# Designing a minibinder against a Phaeodactylibacter META domain-containing protein

The target is a META domain-containing protein from Phaeodactylibacter sp.

Target sequence: MKPIHFLSLTCLCLLSISSCKAPAGGPIEGTPWKLVYMNGDIPEELEITAVFQSGKVTGKGVCNRYFADYEIESGILKIGPVGATKMMCPENALLESQYFGVLSKAQSFSVNGKTLNMECEGAKLRFVKGEETKPASKPES

Starting binder sequence: SEEEYERYKPLYEAWLDDIIPKAPSAKDIIDNFDDYLEDFLKDNGLSFEDVEELYEQYKPEPVN

Here is the predicted structure of the unmutated complex.
């Protein structure tokens, strides 16, 4: 009765399986993100959000809804021109304008657990998972 | 102004919630918003007069 580490040679195949089973859309997509840092802490009462889905990133600046096209290639993130509604944003117009400006200059990203870090030209952004998560399963009766 | 925000918010949120999933790209939304708005109005039994002020003030445009 001896040890059974007989199949150690087959472990190498597991590495290729991991790359093939990545979720469609990758770890950045499908998650409601909330901005918590843009070259400084974002006040918690402000809701600045992003969801990456189906080739579009959408969400809320501070006052306005926005949308843009995005592409992901090998950890490189490209976000196209941002379109947004034109609602007045009296106390936070500058912050919102800064967010839209830097978002369109995204360069790369990484997701670590519940945190999204995004490198943009002239800014570092950090998001956390928002209200999410999947809505708790409804209790069935 | 805050009263205006609360009055218009449900309607423009409904526009975008309807339009964003239908469009193949964000550029298409900007380029063809009037067509998307027309479909939204028909689907909700609204006329352009019902939303004219909101359209001129809040229609999505490129930020830059």
């Amino acid at each position: 009765m001896k040890p059974i580490h007989f199949l150690s040679l087959t472990c190498l195949c597991l590495l290729s399986i991991s790359s093939c089973k990545a979720p469609a859309g990758g770890p950045i997509e499908g998650t409601p993100w909330k901005l918590v840092y843009m070259n400084g802490d974002i006040p918690e009462e402000l809701e600045i959000t992003a969801v990456f889905q189906s080739g579009k990133v959408t969400g809320k600046g501070v006052c306005n809804r926005y949308f843009a096209d995005y592409e992901i290639e090998s950890g490189i993130l490209k976000i196209g021109p941002v379109g947004a509604t034109k609602m007045m944003c009296p106390e936070n117009a500058l912050l919102e304008s800064q967010y839209f400006g830097v978002l369109s200059k995204a360069q790369s990203f990484s997701v670590n657990g519940k945190t999204l870090n995004m490198e943009c030209e002239g800014a570092k952004l950090r998001f956390v998972k928002g209200e999410e998560t999947k809505p708790a399963s409804k209790p069935e009766s | 102004s805050e009263e205006e925000y609360e009055r218009y918010k449900p309607l423009y949120e409904a526009w975008l919630d309807d339009i964003i999933p239908k469009a193949p790209s964000a550029k298409d939304i900007i380029d063809n918003f009037d067509d998307y708005l027309e479909d939204f109005l028909k689907d909700n039994g609204l006329s352009f007069e019902d939303v004219e002020e909101l359209y001129e003030q809040y229609k999505p445009e490129p930020v830059n």

All structures and outcomes here come from computational prediction, and none has been measured in an assay.

## P62K

Binder P62, in the C-terminal loop, only grazes target V82 and G83. With lysine there, predicted binding is essentially unchanged. K62 rests against target P81, while binder Y12 loses contact with target M87. The starting design remains the running best.

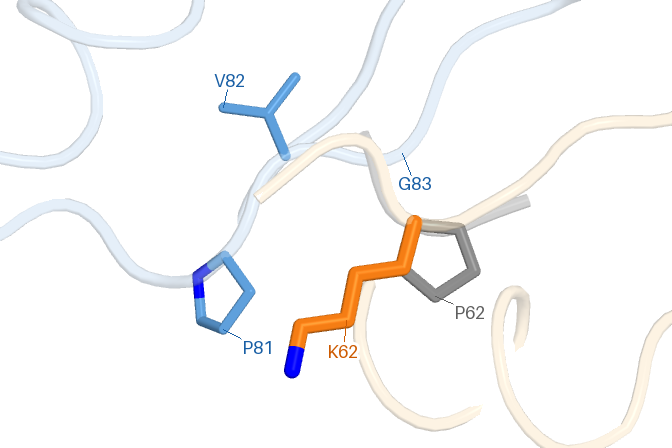
P62K beside target P81, V82 and G83, with the old side chain gray, the new one orange and target residues blue. These views use one predicted model apiece and draw its polar contacts as dashes; the text follows the consensus of the predictions, so the two can differ.

## K59P

Binder K59, just past helix 3, brushes target A84 and K86. The proline variant underperforms in silico and is dropped. P59 makes similarly marginal contact, and the salt bridge from binder E13 to target R65 disappears. Proline may restrict the backbone where it leads into the binding loop.

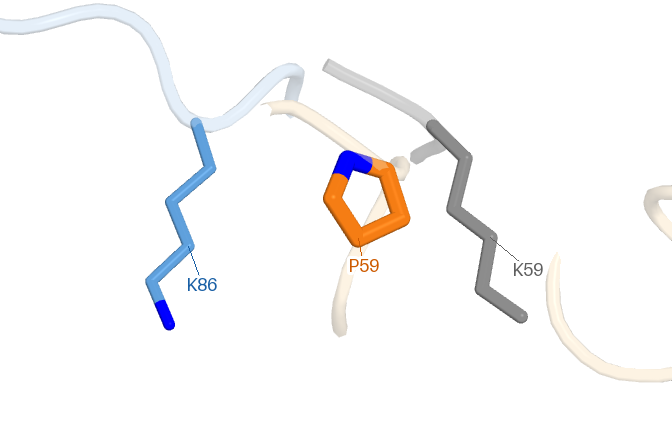
K59P with target K86.

## Y5F/L16G

Both positions are in binder helix 1, where Y5 lies against target M87 and L16 against target R65 and T85. This variant is expected to be a much weaker binder and is discarded. It has no reliable modelled placement on the target. Glycine removes a hydrophobic side chain and tends to destabilize helices, making L16G a plausible cause, though the edits are not separated.

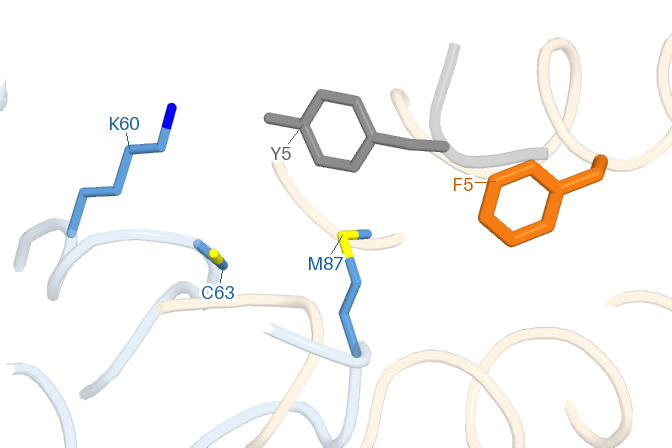
Y5F overlaid on the earlier design's pose, with target K60, C63 and M87.

## D17I

Binder D17, in helix 1, forms a salt bridge with target R65. Isoleucine leaves predicted affinity about level, so the running best stays. I17 packs against R65 instead, and binder Q57 gains a backbone hydrogen bond to target K86. These gains may offset the lost charge pair.

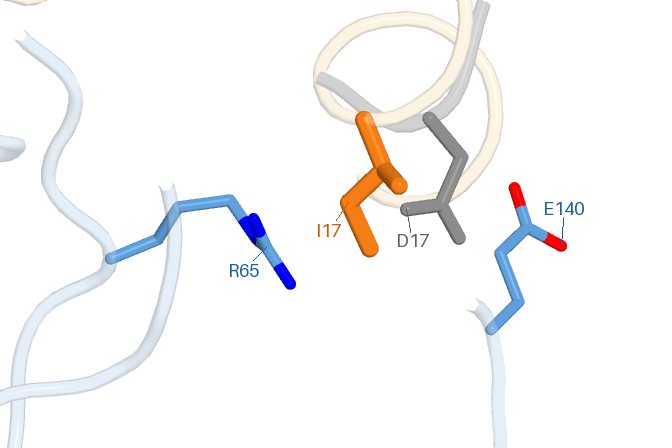
D17I with target R65 and E140.

## D17E/P21A

Binder D17 pairs with target R65, while P21, further along helix 1, has no consistent target contact. Predicted affinity increases, and this variant becomes the running best. E17 keeps the salt bridge and also packs against R65, and the A21 backbone hydrogen-bonds to target K56. Removing proline may let the end of the helix settle closer to the target, but neither edit is tested alone.

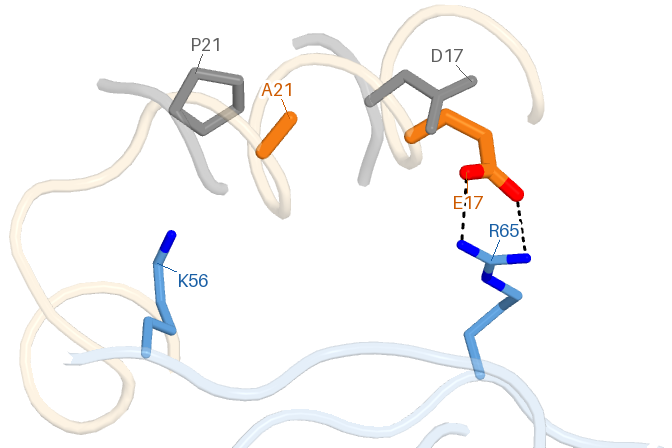
D17E/P21A with target K56 and R65.

## L16K

In the running best, binder L16 makes only glancing contact with target T85. Lysine is expected to reduce affinity sharply and is not kept. The prediction finds no dependable binding pose. So slight a contact hardly explains this; leucine may support the binder's own fold, and a positive charge near target R65 may also be unwelcome.

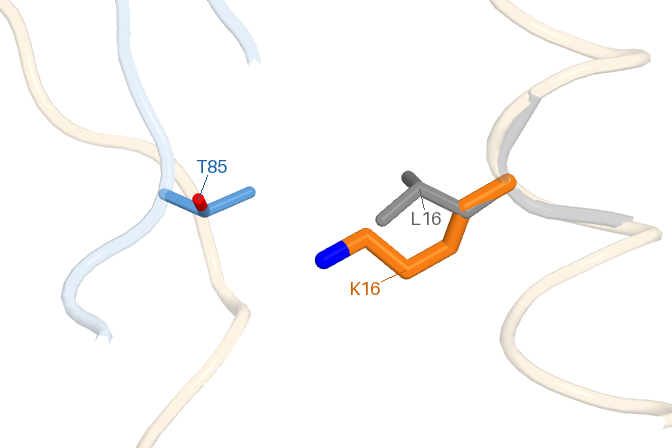
L16K overlaid on the earlier design's pose, with target T85.

## E17N/A21L/E56R

Binder E17 forms a salt bridge with target R65, the A21 backbone bonds to target K56, and E56 in helix 3 skims target K86. Predicted binding holds steady, and the edits are not carried forward. N17 hydrogen-bonds to R65 and packs against it, L21 keeps the backbone bond, and R56 stays peripheral. As with D17I, a charge at position 17 appears dispensable.

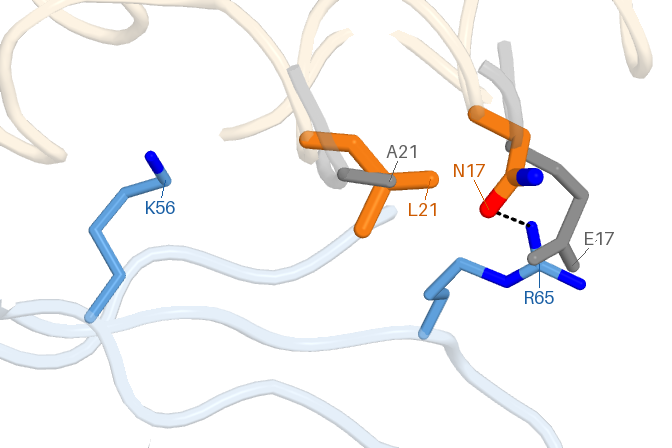
E17N/A21L with target K56 and R65.

## I29V

Binder I29, in helix 2, sits against target F67. The valine variant is expected to be a far weaker binder, so isoleucine stays. V29 still reaches F67, but binder I20, A21 and A26 lose contacts with target T58, K56 and D69, respectively. Removing a single carbon may shift how helices 1 and 2 sit on the target's strands.

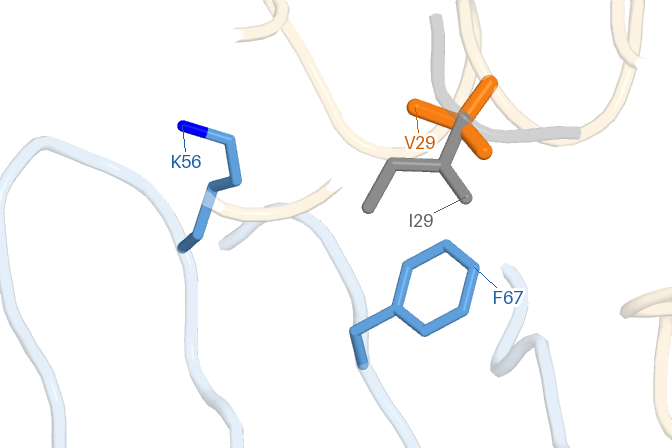
I29V with target K56 and F67.

## L16K/A21G/E61Q

Binder L16 grazes target T85, and the A21 backbone bonds to target K56. E61, in the C-terminal loop, has a backbone hydrogen bond with target A84 and a salt bridge with target K86. Predicted binding is greatly reduced, and the variant is set aside. No trustworthy pose emerges. L16K does this by itself, so little can be learned about the other edits.

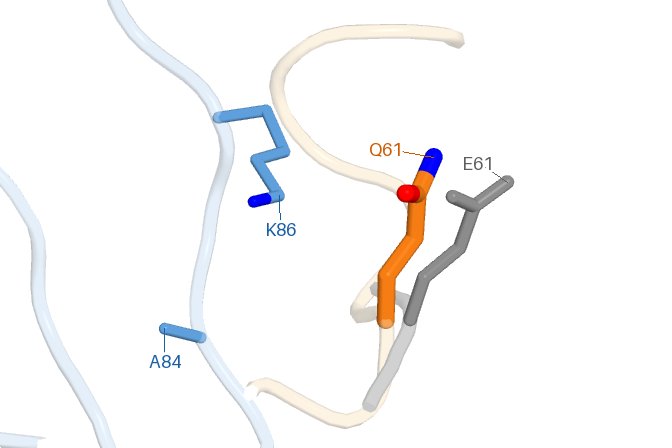
E61Q with target A84 and K86.

## K59V/N64K

Binder K59 lightly touches target A84, T85 and K86, while the terminal N64 has no lasting contact. Predicted affinity decreases, and neither edit is kept. The new residues are just as peripheral. Binder I30 gains contact with target G83, but the bond from binder A21 to target K56 is lost, perhaps reflecting a small shift in pose.

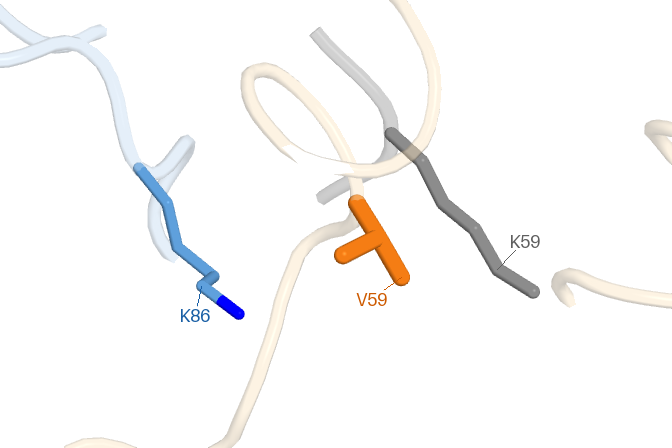
K59V with target K86.

## I29L

Binder I29 packs against the ring of target F67. Leucine underperforms in silico, though less severely than valine, and is not adopted. L29 also meets F67, and the contacts do not explain the difference. Together, the two variants suggest that both the size and the branching of isoleucine matter.

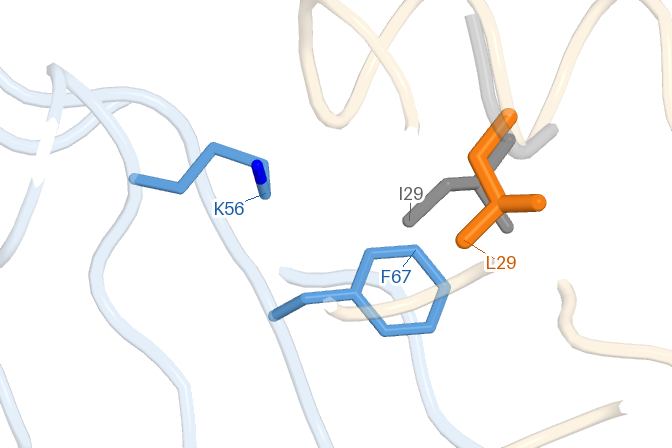
I29L with target K56 and F67.

## A23F/Q57E/K59G

Binder A23, in the loop after helix 1, and Q57, in helix 3, use their backbones to hydrogen-bond to target K56 and K86, respectively. Binder K59 skims target A84 through K86. The combination is expected to reduce affinity greatly and is dropped. Its position on the target is uncertain. A bulky ring in one loop or a flexible glycine in the other could disturb those bonds, but no edit can be singled out.

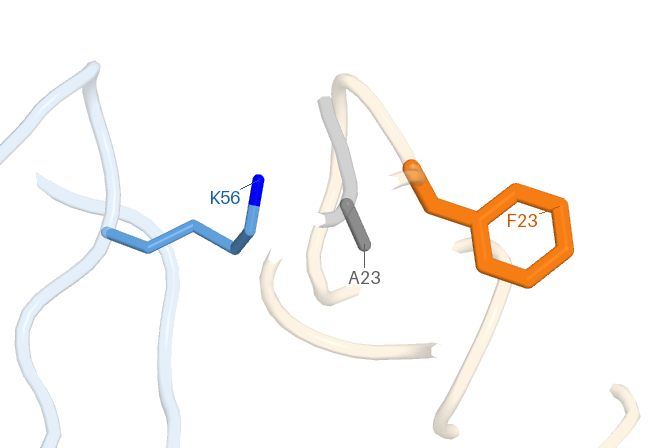
A23F with target K56.

## E61Y

Binder E61 bonds to the backbone of target A84 and both packs against and forms a salt bridge with target K86. With tyrosine, predicted binding is reduced, so glutamate stays. Y61 keeps the backbone bond and the packing but cannot supply the charge pair, the likely reason for the decline. Binder A26 and K27 also lose contacts with target D69.

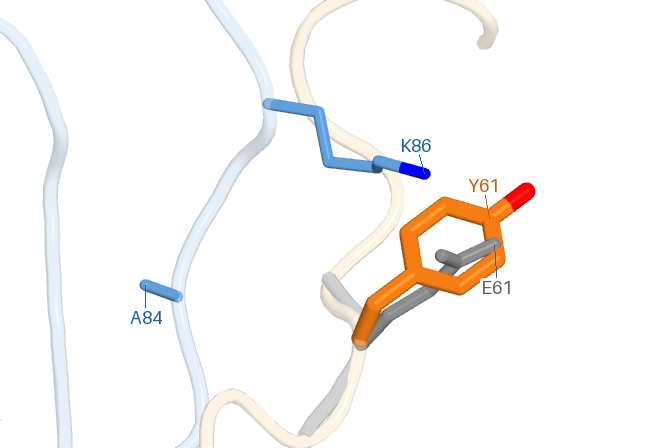
E61Y with target A84 and K86.

## I30W/K59V/P60W

Binder I30, in helix 2, and P60, in the C-terminal loop, both lie on target F67, while K59 brushes target A84 through K86. Predicted affinity falls steeply, and the variant is discarded. W30 reaches target F67 and G83, and W60 spreads over target R65 through F67 and G83 through T85. Meanwhile, the same contacts with target K56, T58 and D69 vanish as in I29V. The large rings may wedge the binder away from those strands, although K59V could contribute.

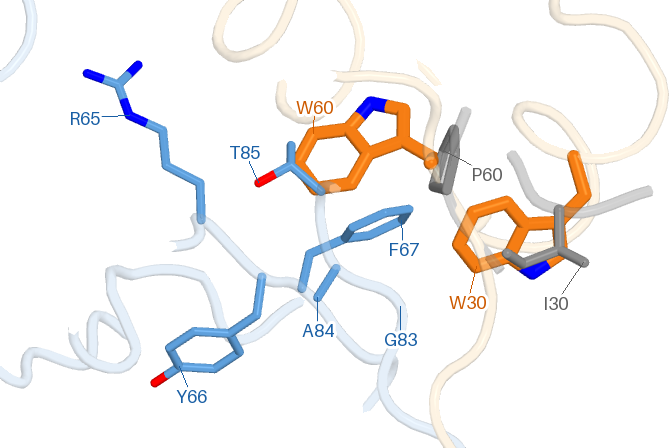
I30W/P60W with target R65, Y66, F67, G83, A84 and T85.

## S1G/E17D/P62K

Binder S1 has no regular target contact, E17 pairs with target R65, and P62 grazes target V82 and G83. This variant outperforms the running best in silico and replaces it. G1 stays clear of the target, the restored D17 keeps both packing and salt bridge with R65, and K62 meets target P81. Binder I20 also gains contact with R65. P62K alone was neutral in the starting design, so the gain may depend on the other edits or on A21.

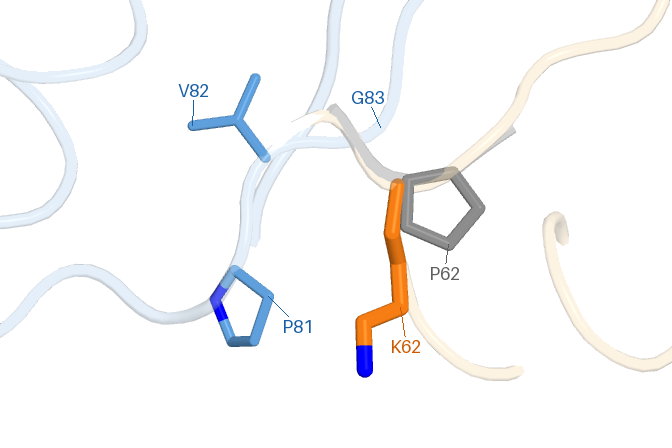
P62K with target P81, V82 and G83.

## A26R

Binder A26, in helix 2, lies against target F67, A68 and D69, with a backbone hydrogen bond to D69. Arginine is expected to enhance affinity, and the edit is kept. R26 retains the F67 contact and the D69 bond, packs on target P81 and V82, and hydrogen-bonds to the P81 backbone. Binder K27 loses its bond to D69 and K62 leaves P81, but V63 gains packing on target G83 and A84. The long side chain probably helps by linking the target's strand to its adjacent loop.

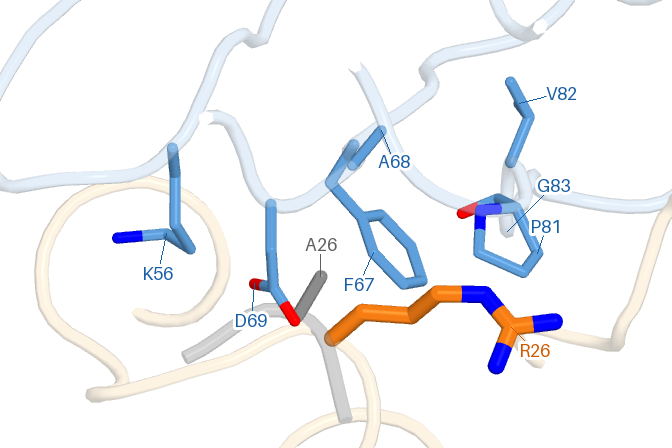
A26R with target K56, F67, A68, D69, P81, V82 and G83.

## The overall best design

The best design carries S1G/P21A/A26R/P62K relative to the start. It is expected to be a much stronger binder, and its interface is predicted with confidence.

Final binder sequence: GEEEYERYKPLYEAWLDDIIAKAPSRKDIIDNFDDYLEDFLKDNGLSFEDVEELYEQYKPEKVN

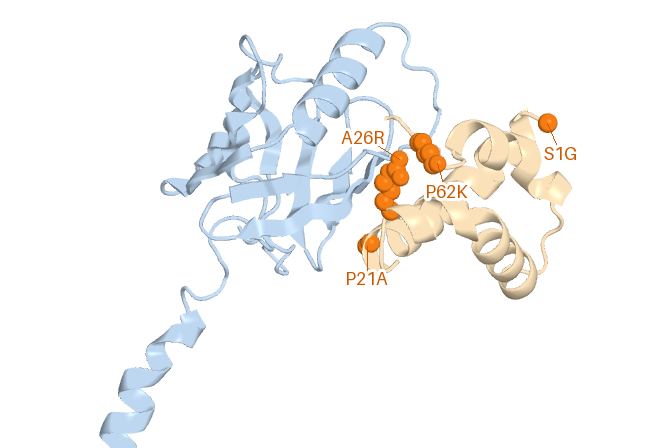
The whole final complex, with the target pale blue, the binder pale orange and side chains that differ from the start as orange spheres.

## What this target wants from a binder

The predictions favor closely fitted hydrophobic packing around target F67, supplied by binder I20, I29, I30 and P60. Isoleucine is preferred at 29, and arginine at 26 extends this patch to target P81 and V82.

Along the target loop from V82 to M87, the modelled binder relies on backbone hydrogen bonds from Q57, E61 and V63. Y58 packs on target T85 and M87, and V63 reaches target F100. An acidic side chain at 61 is favored opposite target K86.

Helix 1 covers target R65 and is predicted to tolerate acidic, polar or hydrophobic residues at 17. The backbones of binder A21 and A23 bond to target K56, an arrangement seen at 21 with alanine or leucine but not proline.

The predictions argue against replacing binder L16, especially with lysine, and against proline at 59; every other variant that changes K59 also fares worse, though always with additional edits. They also disfavor the variant with tryptophans at 30 and 60, whose broader contact comes at the expense of target K56, T58 and D69.